# Substitutions in a minibinder against a Chitinophaga DUF4272 protein

The target was a DUF4272 domain-containing protein from Chitinophaga.

Target sequence: MLAARITRIEERLAQHGINNYQIAYPEYLNFDHQLFATPREVGCRVMILLAIAYTIQDNSKKFGIVNWLKNENIWSYVSEKETIYLNGGTVSDDTLMALCWRIEAAYILAWSLNLVKDRPVPGQELSEEQISELIDSLPALGDNLGDFLDRLYFRSPEEIYDENIFYELTTTHYRDTLFAGRRSTADVHVPASFERHLALNWLRRFMNVRDWDLTDTSTL

Starting binder sequence: GFLEKLRKEIARRRLVVIEAELGQYTDEEIEEIVNADSDDEEVKALNKKMKNLLKDYYYFKNSL

The two are predicted to dock like this:
Amino acid sequence: MLAARITRIEERLAQHGINNYQIAYPEYLNFDHQLFATPREVGCRVMILLAIAYTIQDNSKKFGIVNWLKNENIWSYVSEKETIYLNGGTVSDDTLMALCWRIEAAYILAWSLNLVKDRPVPGQELSEEQISELIDSLPALGDNLGDFLDRLYFRSPEEIYDENIFYELTTTHYRDTLFAGRRSTADVHVPASFERHLALNWLRRFMNVRDWDLTDTSTL
Amino acid sequence: GFLEKLRKEIARRRLVVIEAELGQYTDEEIEEIVNADSDDEEVKALNKKMKNLLKDYYYFKNSL
């Protein structure tokens, strides 16, 4: 029921120091999970993001990763900006920074697929333990992905959507505080929450956008 | 780790540029630009530029 969902989201926001945000109308929480990306598409996205994180740590692996993604028939899910990066093209500092944070997006997408147990902590970036859990939940880079991708399923769509709304309201609070000339004291990690917000907006096809590069978090 | 050091290095580079751009304005001017409500295309463009600059500033500052 919408009222109970509103209460839970607002209580969670309050637990993290966001006390004065109100959901203006209950229809904001309405969703159609049939419009979401498929579990397979989300799984592809997780594997691509993990592969990118790996290549940032060891650039010599880009060629092998590109070949693997092509051989597994998921290269078409790689975004245009990611293609430029993986093929050795020059990327801006803004793009490189976003790629460095993509492990946060990978984690919350894996959470949506029941591959990791717990949501990330809003006030913290992922711990080494959480990153290890994510890696251990997935096929190794270079493995055959077909059976893994074909068996994926979502956790409760309501749970996924409400997590997306939590990060939407978190980033809205942050933006509003910033533009009012104040410093937020919320217990929320800014770059991590941005990544989690972006990933879930992509998953639910926010504004009917399917392209990872064009996924909008303009409430920021 | 390596990713943390890389993120901080990128943040420091970006903040040099962002702080230089913000330094062209007083705090009062920034507030005025951000809170502007106008149909003038030049005012709207400056408003959008400043909002993006402030979001970038805070994003990179919190990545240090």
């Amino acid at each position: 029921m919408l009222a109970a969902r509103i209460t839970r989201i607002e209580e969670r926001l309050a637990q993290h120091g966001i006390n004065n945000y109100q959901i203006a109308y209950p229809e904001y929480l309405n969703f159609d999970h049939q419009l979401f990306a498929t579990p397979r598409e989300v799984g592809c996205r997780v594997m691509i993001l993990l592969a990118i994180a790996y290549t940032i740590q060891d650039n010599s692996k880009k060629f092998g990763i590109v070949n693997w993604l092509k051989n597994e028939n998921i290269w078409s899910y790689v975004s245009e900006k990611e293609t430029i990066y993986l093929n050795g093209g020059t990327v801006s500092d803004d793009t490189l920074m976003a790629l460095c944070w993509r492990i946060e997006a990978a984690y919350i997408l894996a959470w949506s697929l029941n591959l990791v147990k717990d949501r990330p902590v809003p006030g913290q970036e992922l711990s080494e333990e959480q990153i290890s859990e994510l890696i251990d939940s997935l096929p190794a880079l270079g493995d055959n992905l077909g059976d893994f991708l074909d068996r994926l399923y979502f956790r409760s769509p309501e749970e996924i959507y409400d997590e997306n709304i939590f990060y939407e309201l978190t980033t809205t609070h942050y933006r509003d505080t910033l533009f009012a000339g104040r410093r937020s004291t919320a217990d929320v990690h800014v770059p991590a929450s941005f990544e989690r917000h972006l990933a879930l907006n992509w998953l639910r096809r926010f504004m009917n956008v399917r392209d990872w590069d064009l996924t909008d978090t303009s409430t920021l | 780790g390596f990713l943390e050091k890389l993120r901080k290095e990128i943040a420091r580079r970006r903040l040099v540029v962002i702080e230089a751009e913000l330094g062209q304005y007083t705090d009062e001017e920034i507030e005025e630009i951000v809170n502007a409500d106008s149909d003038d295309e030049e005012v709207k463009a400056l408003n959008k530029k400043m909002k993006n600059l402030l979001k970038d500033y805070y994003y990179f500052k919190n990545s240090l």

All structures and outcomes described here were predicted by computation, and none was measured experimentally.

## Variant 1: p.Asn62Ser/p.Ser63Val

In helix 3 of the starting binder, Asn62 rested against target Val190, while Ser63 only grazed target Met97, Trp101 and Pro191. The prediction was that p.Asn62Ser/p.Ser63Val greatly strengthened binding, and this variant became the incumbent, the design on which further substitutions were made.

Ser62 still touched Val190, and Val63 settled against Met97. In helix 1, binder Phe2 and Leu3 left target Ile56, Leu3 traded target Gln57 for Cys100, and binder Arg7 gained a hydrogen bond to the Cys100 backbone. Valine probably suited the nonpolar methionine better than serine had, although neither substitution was tested alone.

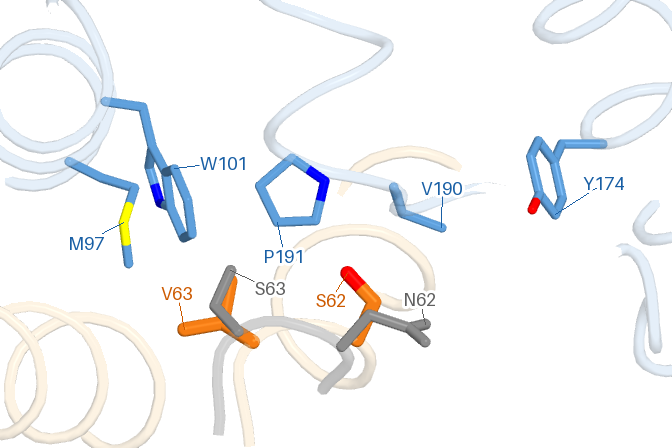
The p.Asn62Ser/p.Ser63Val sites, with old side chains in gray, new ones in orange and target residues, including Met97 and Val190, in blue. The close-ups each come from a single predicted structure, whose polar contacts are dashed; the text goes by what most predictions agree on, which may be fewer bonds.

## Variant 2: p.Phe2Ile/p.Phe60Tyr/p.Ser62Ala

Binder Phe2, in helix 1, touched target Gln57, while Phe60 and Ser62, in helix 3, touched target Met97 and Val190, respectively. The computed verdict on binding was essentially no change, and the incumbent stayed.

Ile2 had no stable partner, Ala62 kept Val190, and Tyr60 kept Met97 while adding a hydrogen bond to target Asp94. A gain and a loss may have cancelled, or each may have mattered little.

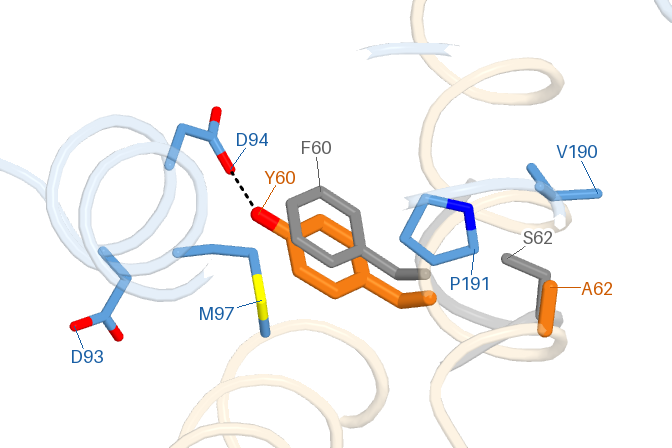
The substitutions p.Phe60Tyr/p.Ser62Ala with target Asp94, Met97 and Val190.

## Variant 3: p.Arg7Leu/p.Leu54Tyr/p.Phe60Leu

Binder Arg7 lay against target Met97, Cys100 and Trp101, hydrogen-bonded to the Cys100 backbone and formed a salt bridge with target Glu125. In helix 3, Leu54 brushed target Leu178 and Phe179, and Phe60 touched Met97. Carrying all three substitutions, the binder was predicted to fall far short of the incumbent, which was retained.

The variant could not be placed reliably on the target. Losing arginine's polar contacts may have contributed, but the other substitutions could also have been responsible.

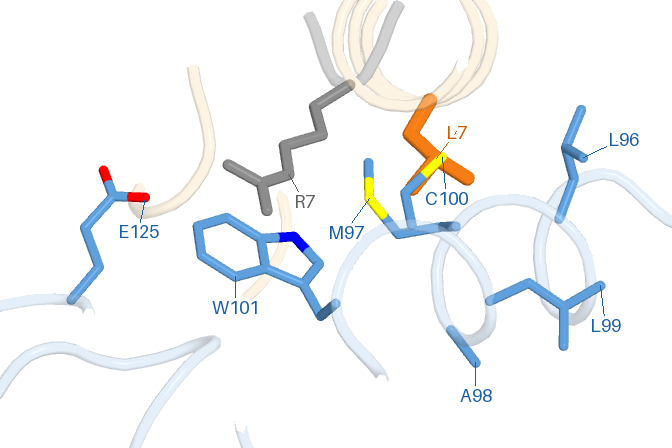
The p.Arg7Leu site, with the variant laid onto the earlier design's pose, near target Met97, Cys100, Trp101 and Glu125.

## Variant 4: p.Leu6Ser

Leu6, in binder helix 1, leaned on target Cys100. In modelled binding, the p.Leu6Ser variant was impaired, and it was set aside.

Ser6 scarcely reached Cys100, and binder Ser62 lost target Val190. New contacts from binder Phe2 to target Ala53, Ile103 and Ile131 did not compensate. Serine probably offered too little nonpolar surface, and it also favors helices less than leucine does.

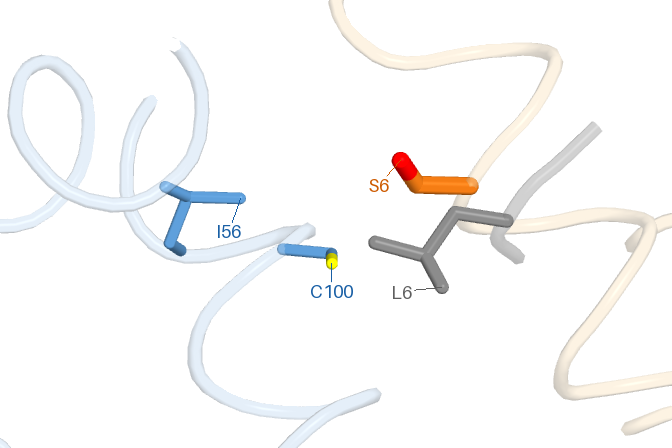
The substitution p.Leu6Ser with target Ile56 and Cys100.

## Variant 5: p.Arg14Val

Arg14, in binder helix 1, lay against target Asp93 and formed a salt bridge with target Asp94. The substitution p.Arg14Val sharply weakened predicted affinity and was not kept.

No dependable binding arrangement emerged. Short, uncharged valine cannot form a salt bridge, which suggested that this acidic patch needed arginine's charge or reach.

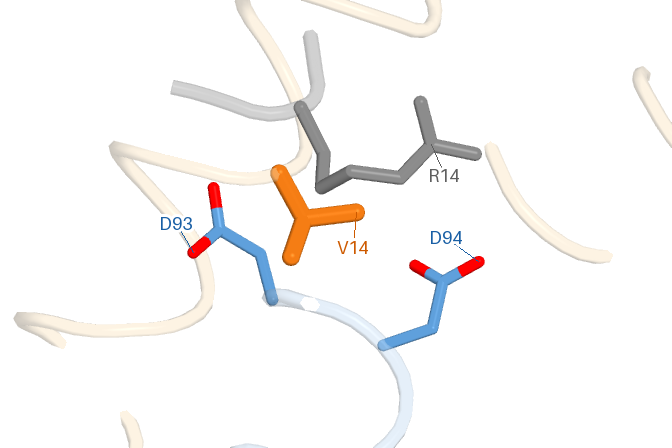
The substitution p.Arg14Val with target Asp93 and Asp94.

## Variant 6: p.Arg14Asn

The same binder arginine, facing target Asp93 and Asp94, was next replaced with asparagine. The expectation from modelling was that p.Arg14Asn greatly weakened binding, so Arg14 stayed.

The binder's placement was again uncertain. Asparagine can form hydrogen bonds but is short and neutral, so polarity alone apparently could not replace a long, positively charged side chain.

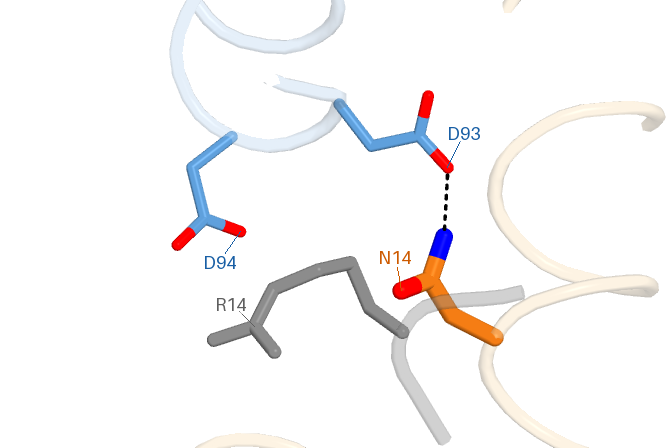
The substitution p.Arg14Asn with target Asp93 and Asp94.

## Variant 7: p.Phe2Lys/p.Ile10Ala/p.Lys51Arg

In binder helix 1, Phe2 touched target Gln57, and Ile10 nestled among target Asp93, Leu96 and Met97. Lys51, in helix 3, rested on target Phe179. The computed call on binding was a large loss, and the incumbent stood.

The modelled complex was too uncertain to show new contacts. Trimming isoleucine to alanine plausibly removed useful packing, but its effect could not be separated from the other two.

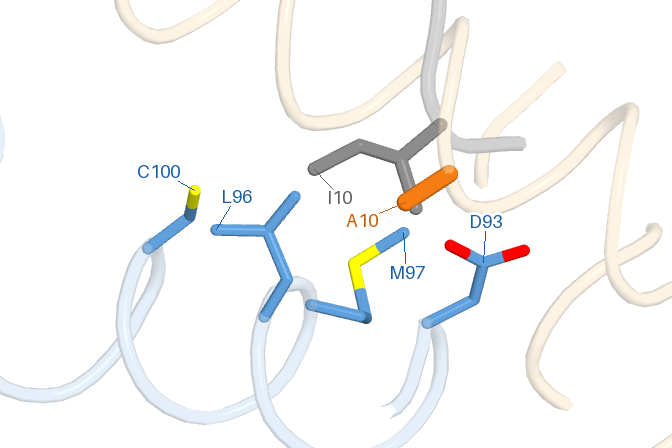
The substitution p.Ile10Ala with target Asp93, Leu96 and Met97.

## Variant 8: p.Phe2Leu/p.Leu3Arg/p.Phe60Met

Binder Phe2 and Leu3, at the start of helix 1, touched target Gln57 and Cys100, respectively, and binder Phe60 touched target Met97. With these substitutions, the binder greatly underperformed the incumbent in predicted binding and was dropped.

Leu2 and Met60 kept their predecessors' partners, while Arg3 exchanged Cys100 for a backbone hydrogen bond with Gln57. Binder Tyr58 also reached target Arg183. Putting a charge in place of leucine's nonpolar contact was one possible cause, though it was not isolated.

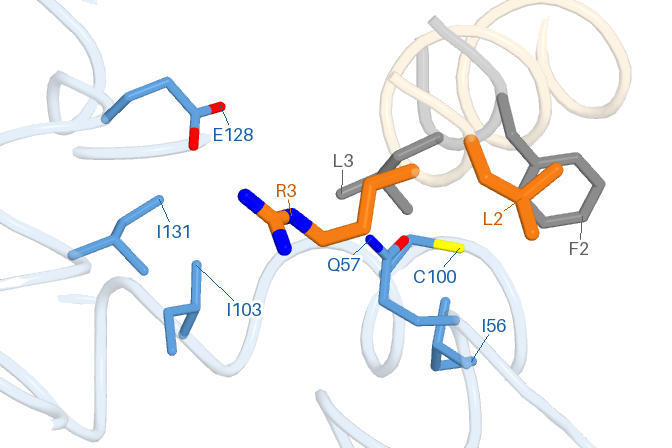
The substitutions p.Phe2Leu/p.Leu3Arg with target Ile56, Gln57 and Cys100.

## Variant 9: p.Lys55Val

Lys55, in binder helix 3, lay against target Arg175. In terms of predicted binding, the p.Lys55Val variant was improved, and it became the incumbent.

Val55 touched target Phe179 and Phe194 as well as Arg175, and binder Tyr58 gained target Arg183. The substitution probably helped by removing a positive charge beside an arginine and offering nonpolar surface to the aromatic rings.

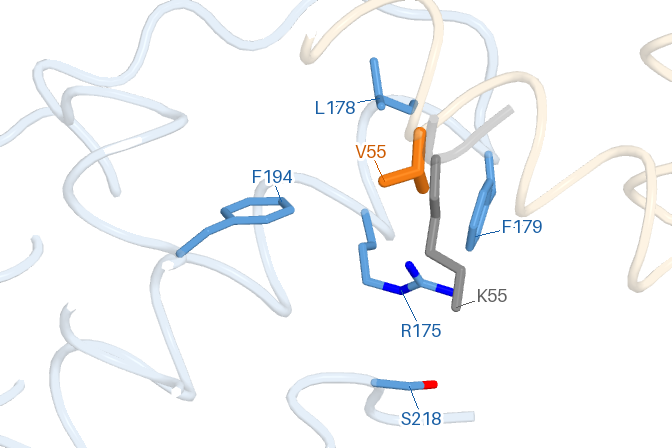
The substitution p.Lys55Val with target Arg175, Phe179 and Phe194.

## Variant 10: p.Glu31Leu/p.Tyr58His/p.Phe60Tyr

Glu31, in binder helix 2, had no lasting contact with the target. In helix 3, Tyr58 touched target Leu178 and Arg183, and Phe60 touched target Met97. Together, the substitutions improved predicted affinity, and all three were carried forward.

Leu31 reached target Gly181, His58 kept only Leu178, and Tyr60 added a hydrogen bond to target Asp94. Binder Asn35 hydrogen-bonded to the backbone of target Phe179, and binder Leu54 closed onto Leu178 and Phe179. A snugger fit around Phe179 may have explained the gain. No single substitution could be credited, and Tyr60 had made the same bond in variant 2 without a net benefit.

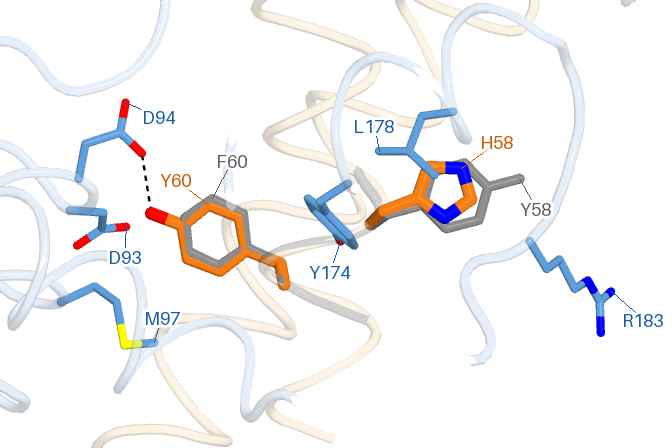
The substitutions p.Tyr58His/p.Phe60Tyr with target Asp94, Met97, Leu178 and Arg183.

## Variant 11: p.Arg7Tyr/p.Arg14Tyr/p.Leu31Ile

Binder Arg7 and Arg14 formed salt bridges with target Glu125 and Asp94, respectively, alongside their other contacts, and binder Leu31 touched target Gly181. Modelling suggested that these substitutions severely weakened binding, and the incumbent remained.

Tyr7 still lay against target Met97, Cys100 and Trp101, Tyr14 against Asp94, and Ile31 against Gly181. However, both salt bridges and the hydrogen bond to Cys100 disappeared, and packing shifted elsewhere. Given variants 5 and 6, losing Arg14 was the likeliest cause.

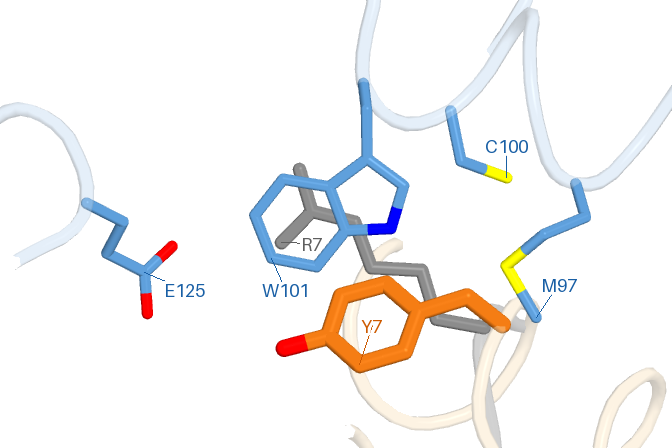
The substitution p.Arg7Tyr with target Met97, Cys100, Trp101 and Glu125.

## Variant 12: p.Tyr59Trp

Tyr59, in binder helix 3, sat against target Met97, Pro191 and Phe194. The binding prediction for p.Tyr59Trp was no appreciable change, so tyrosine was kept.

Trp59 added target Trp101 and Val190 to those partners, and binder His58 gained a backbone hydrogen bond with target Tyr174. The extra contacts did not explain the level result. Perhaps tyrosine already filled the site adequately.

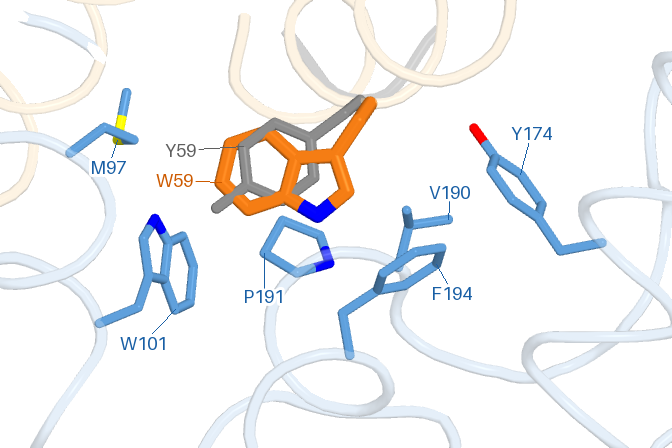
The substitution p.Tyr59Trp with target Met97, Trp101, Val190, Pro191 and Phe194.

## Variant 13: p.Phe2Thr/p.Arg7Met/p.Val55Trp

Binder Phe2 touched target Gln57, Arg7 engaged target Met97, Cys100, Trp101 and Glu125, and Val55 met target Arg175, Phe179 and Phe194. Bearing these substitutions, the binder roughly matched the incumbent in computed binding and did not replace it.

Thr2 made no persistent contact, and Met7 kept arginine's packing without its polar bonds. Trp55 exchanged Phe179 for target Thr171 and Tyr174. Binder His58 gained target Tyr174 and Val190, while binder Leu31 lost target Gly181. Arg7 thus appeared replaceable in this setting, possibly because new packing offset its loss.

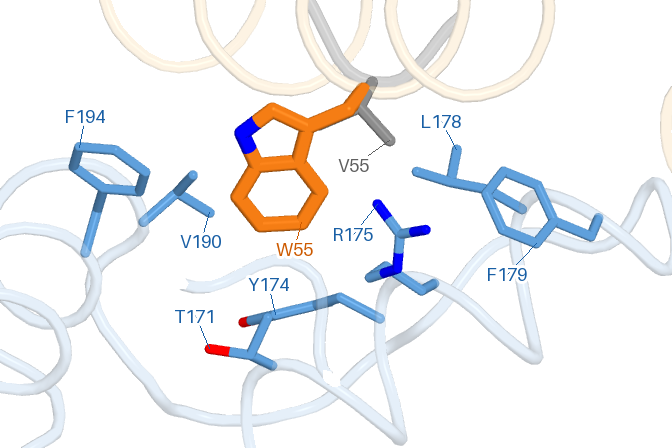
The substitution p.Val55Trp with target Thr171, Tyr174, Arg175, Phe179 and Phe194.

## Variant 14: p.Lys51Met

Lys51, in binder helix 3, rested on target Phe179. As to predicted binding, the p.Lys51Met variant was about unchanged, and lysine stayed.

Met51 touched the same ring. The contact probably depended on the flexible nonpolar stretch that both side chains offer, with little role for the charge.

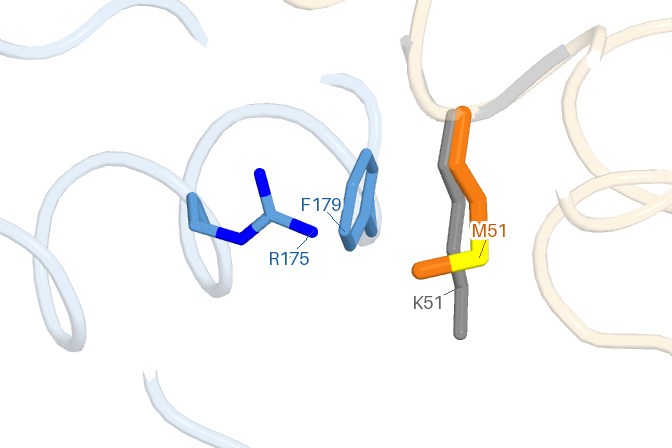
The substitution p.Lys51Met with target Arg175 and Phe179.

## Variant 15: p.Arg13His/p.Tyr59Phe/p.Tyr60Arg

Arg13, in binder helix 1, formed a salt bridge with target Asp93. Binder Tyr59 touched target Met97, Pro191 and Phe194, while Tyr60 touched Met97 and hydrogen-bonded to target Asp94. The substitutions lowered expected affinity and were not adopted.

His13 made a hydrogen bond in place of the salt bridge, and Phe59 kept tyrosine's partners. Arg60 formed a salt bridge with Asp94 but left Met97. Binder Arg7 also lost Met97, and binder Ile10 and Arg14 lost Asp93. The new salt bridge seemingly could not offset these losses, though individual effects remained unresolved.

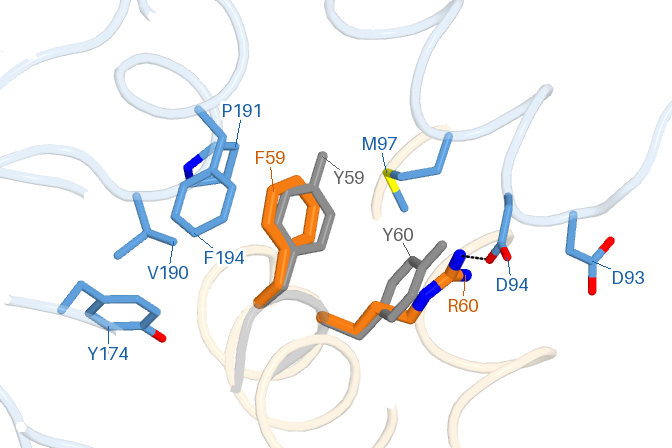
The substitutions p.Tyr59Phe/p.Tyr60Arg with target Asp94, Met97, Pro191 and Phe194.

## The final design

The best design overall was variant 10, carrying p.Glu31Leu/p.Lys55Val/p.Tyr58His/p.Phe60Tyr/p.Asn62Ser/p.Ser63Val. It was predicted to bind far better than the starting binder, and its interface was modelled with confidence.

Final binder sequence: GFLEKLRKEIARRRLVVIEAELGQYTDEEILEIVNADSDDEEVKALNKKMKNLLVDYHYYKSVL

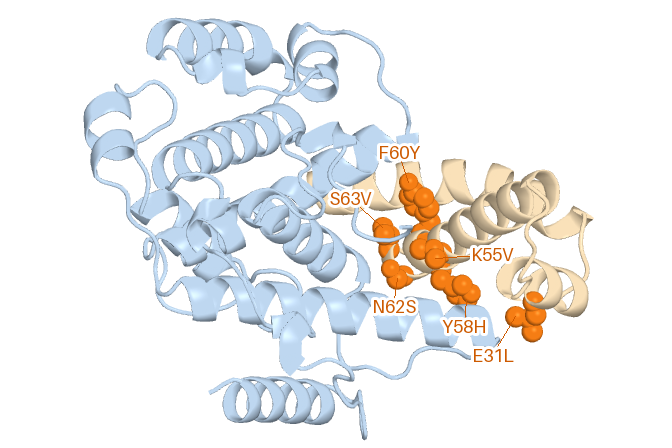
The whole final complex, with the target in pale blue, the binder in pale orange and side chains that differ from the start as orange spheres.

## What the predictions favored

In binder helix 1, the predictions favored positive charge facing target Asp93 and Asp94, most clearly Arg14, and a nonpolar Leu6 against target Cys100. Support for Leu3, Ile10 and Arg13 came only from combined substitutions. Arg7 supplied both packing and polar bonds, although methionine was tolerated there in one combination.

In helix 3, they favored an uncharged, hydrophobic residue at position 55, beside target Arg175, Phe179 and Phe194. The best design also surrounded target Met97 with aromatic residues at 59 and 60 and valine at 63, and reached target Gly181 with Leu31 from helix 2. A larger ring at 59 or methionine at 51 brought no clear gain.

The clearest choices to avoid were neutral replacements for binder Arg14, a small polar residue at 6 and lysine at 55. Less certainly, the predictions argued against a charge at 3 or 60 and against shortening Ile10.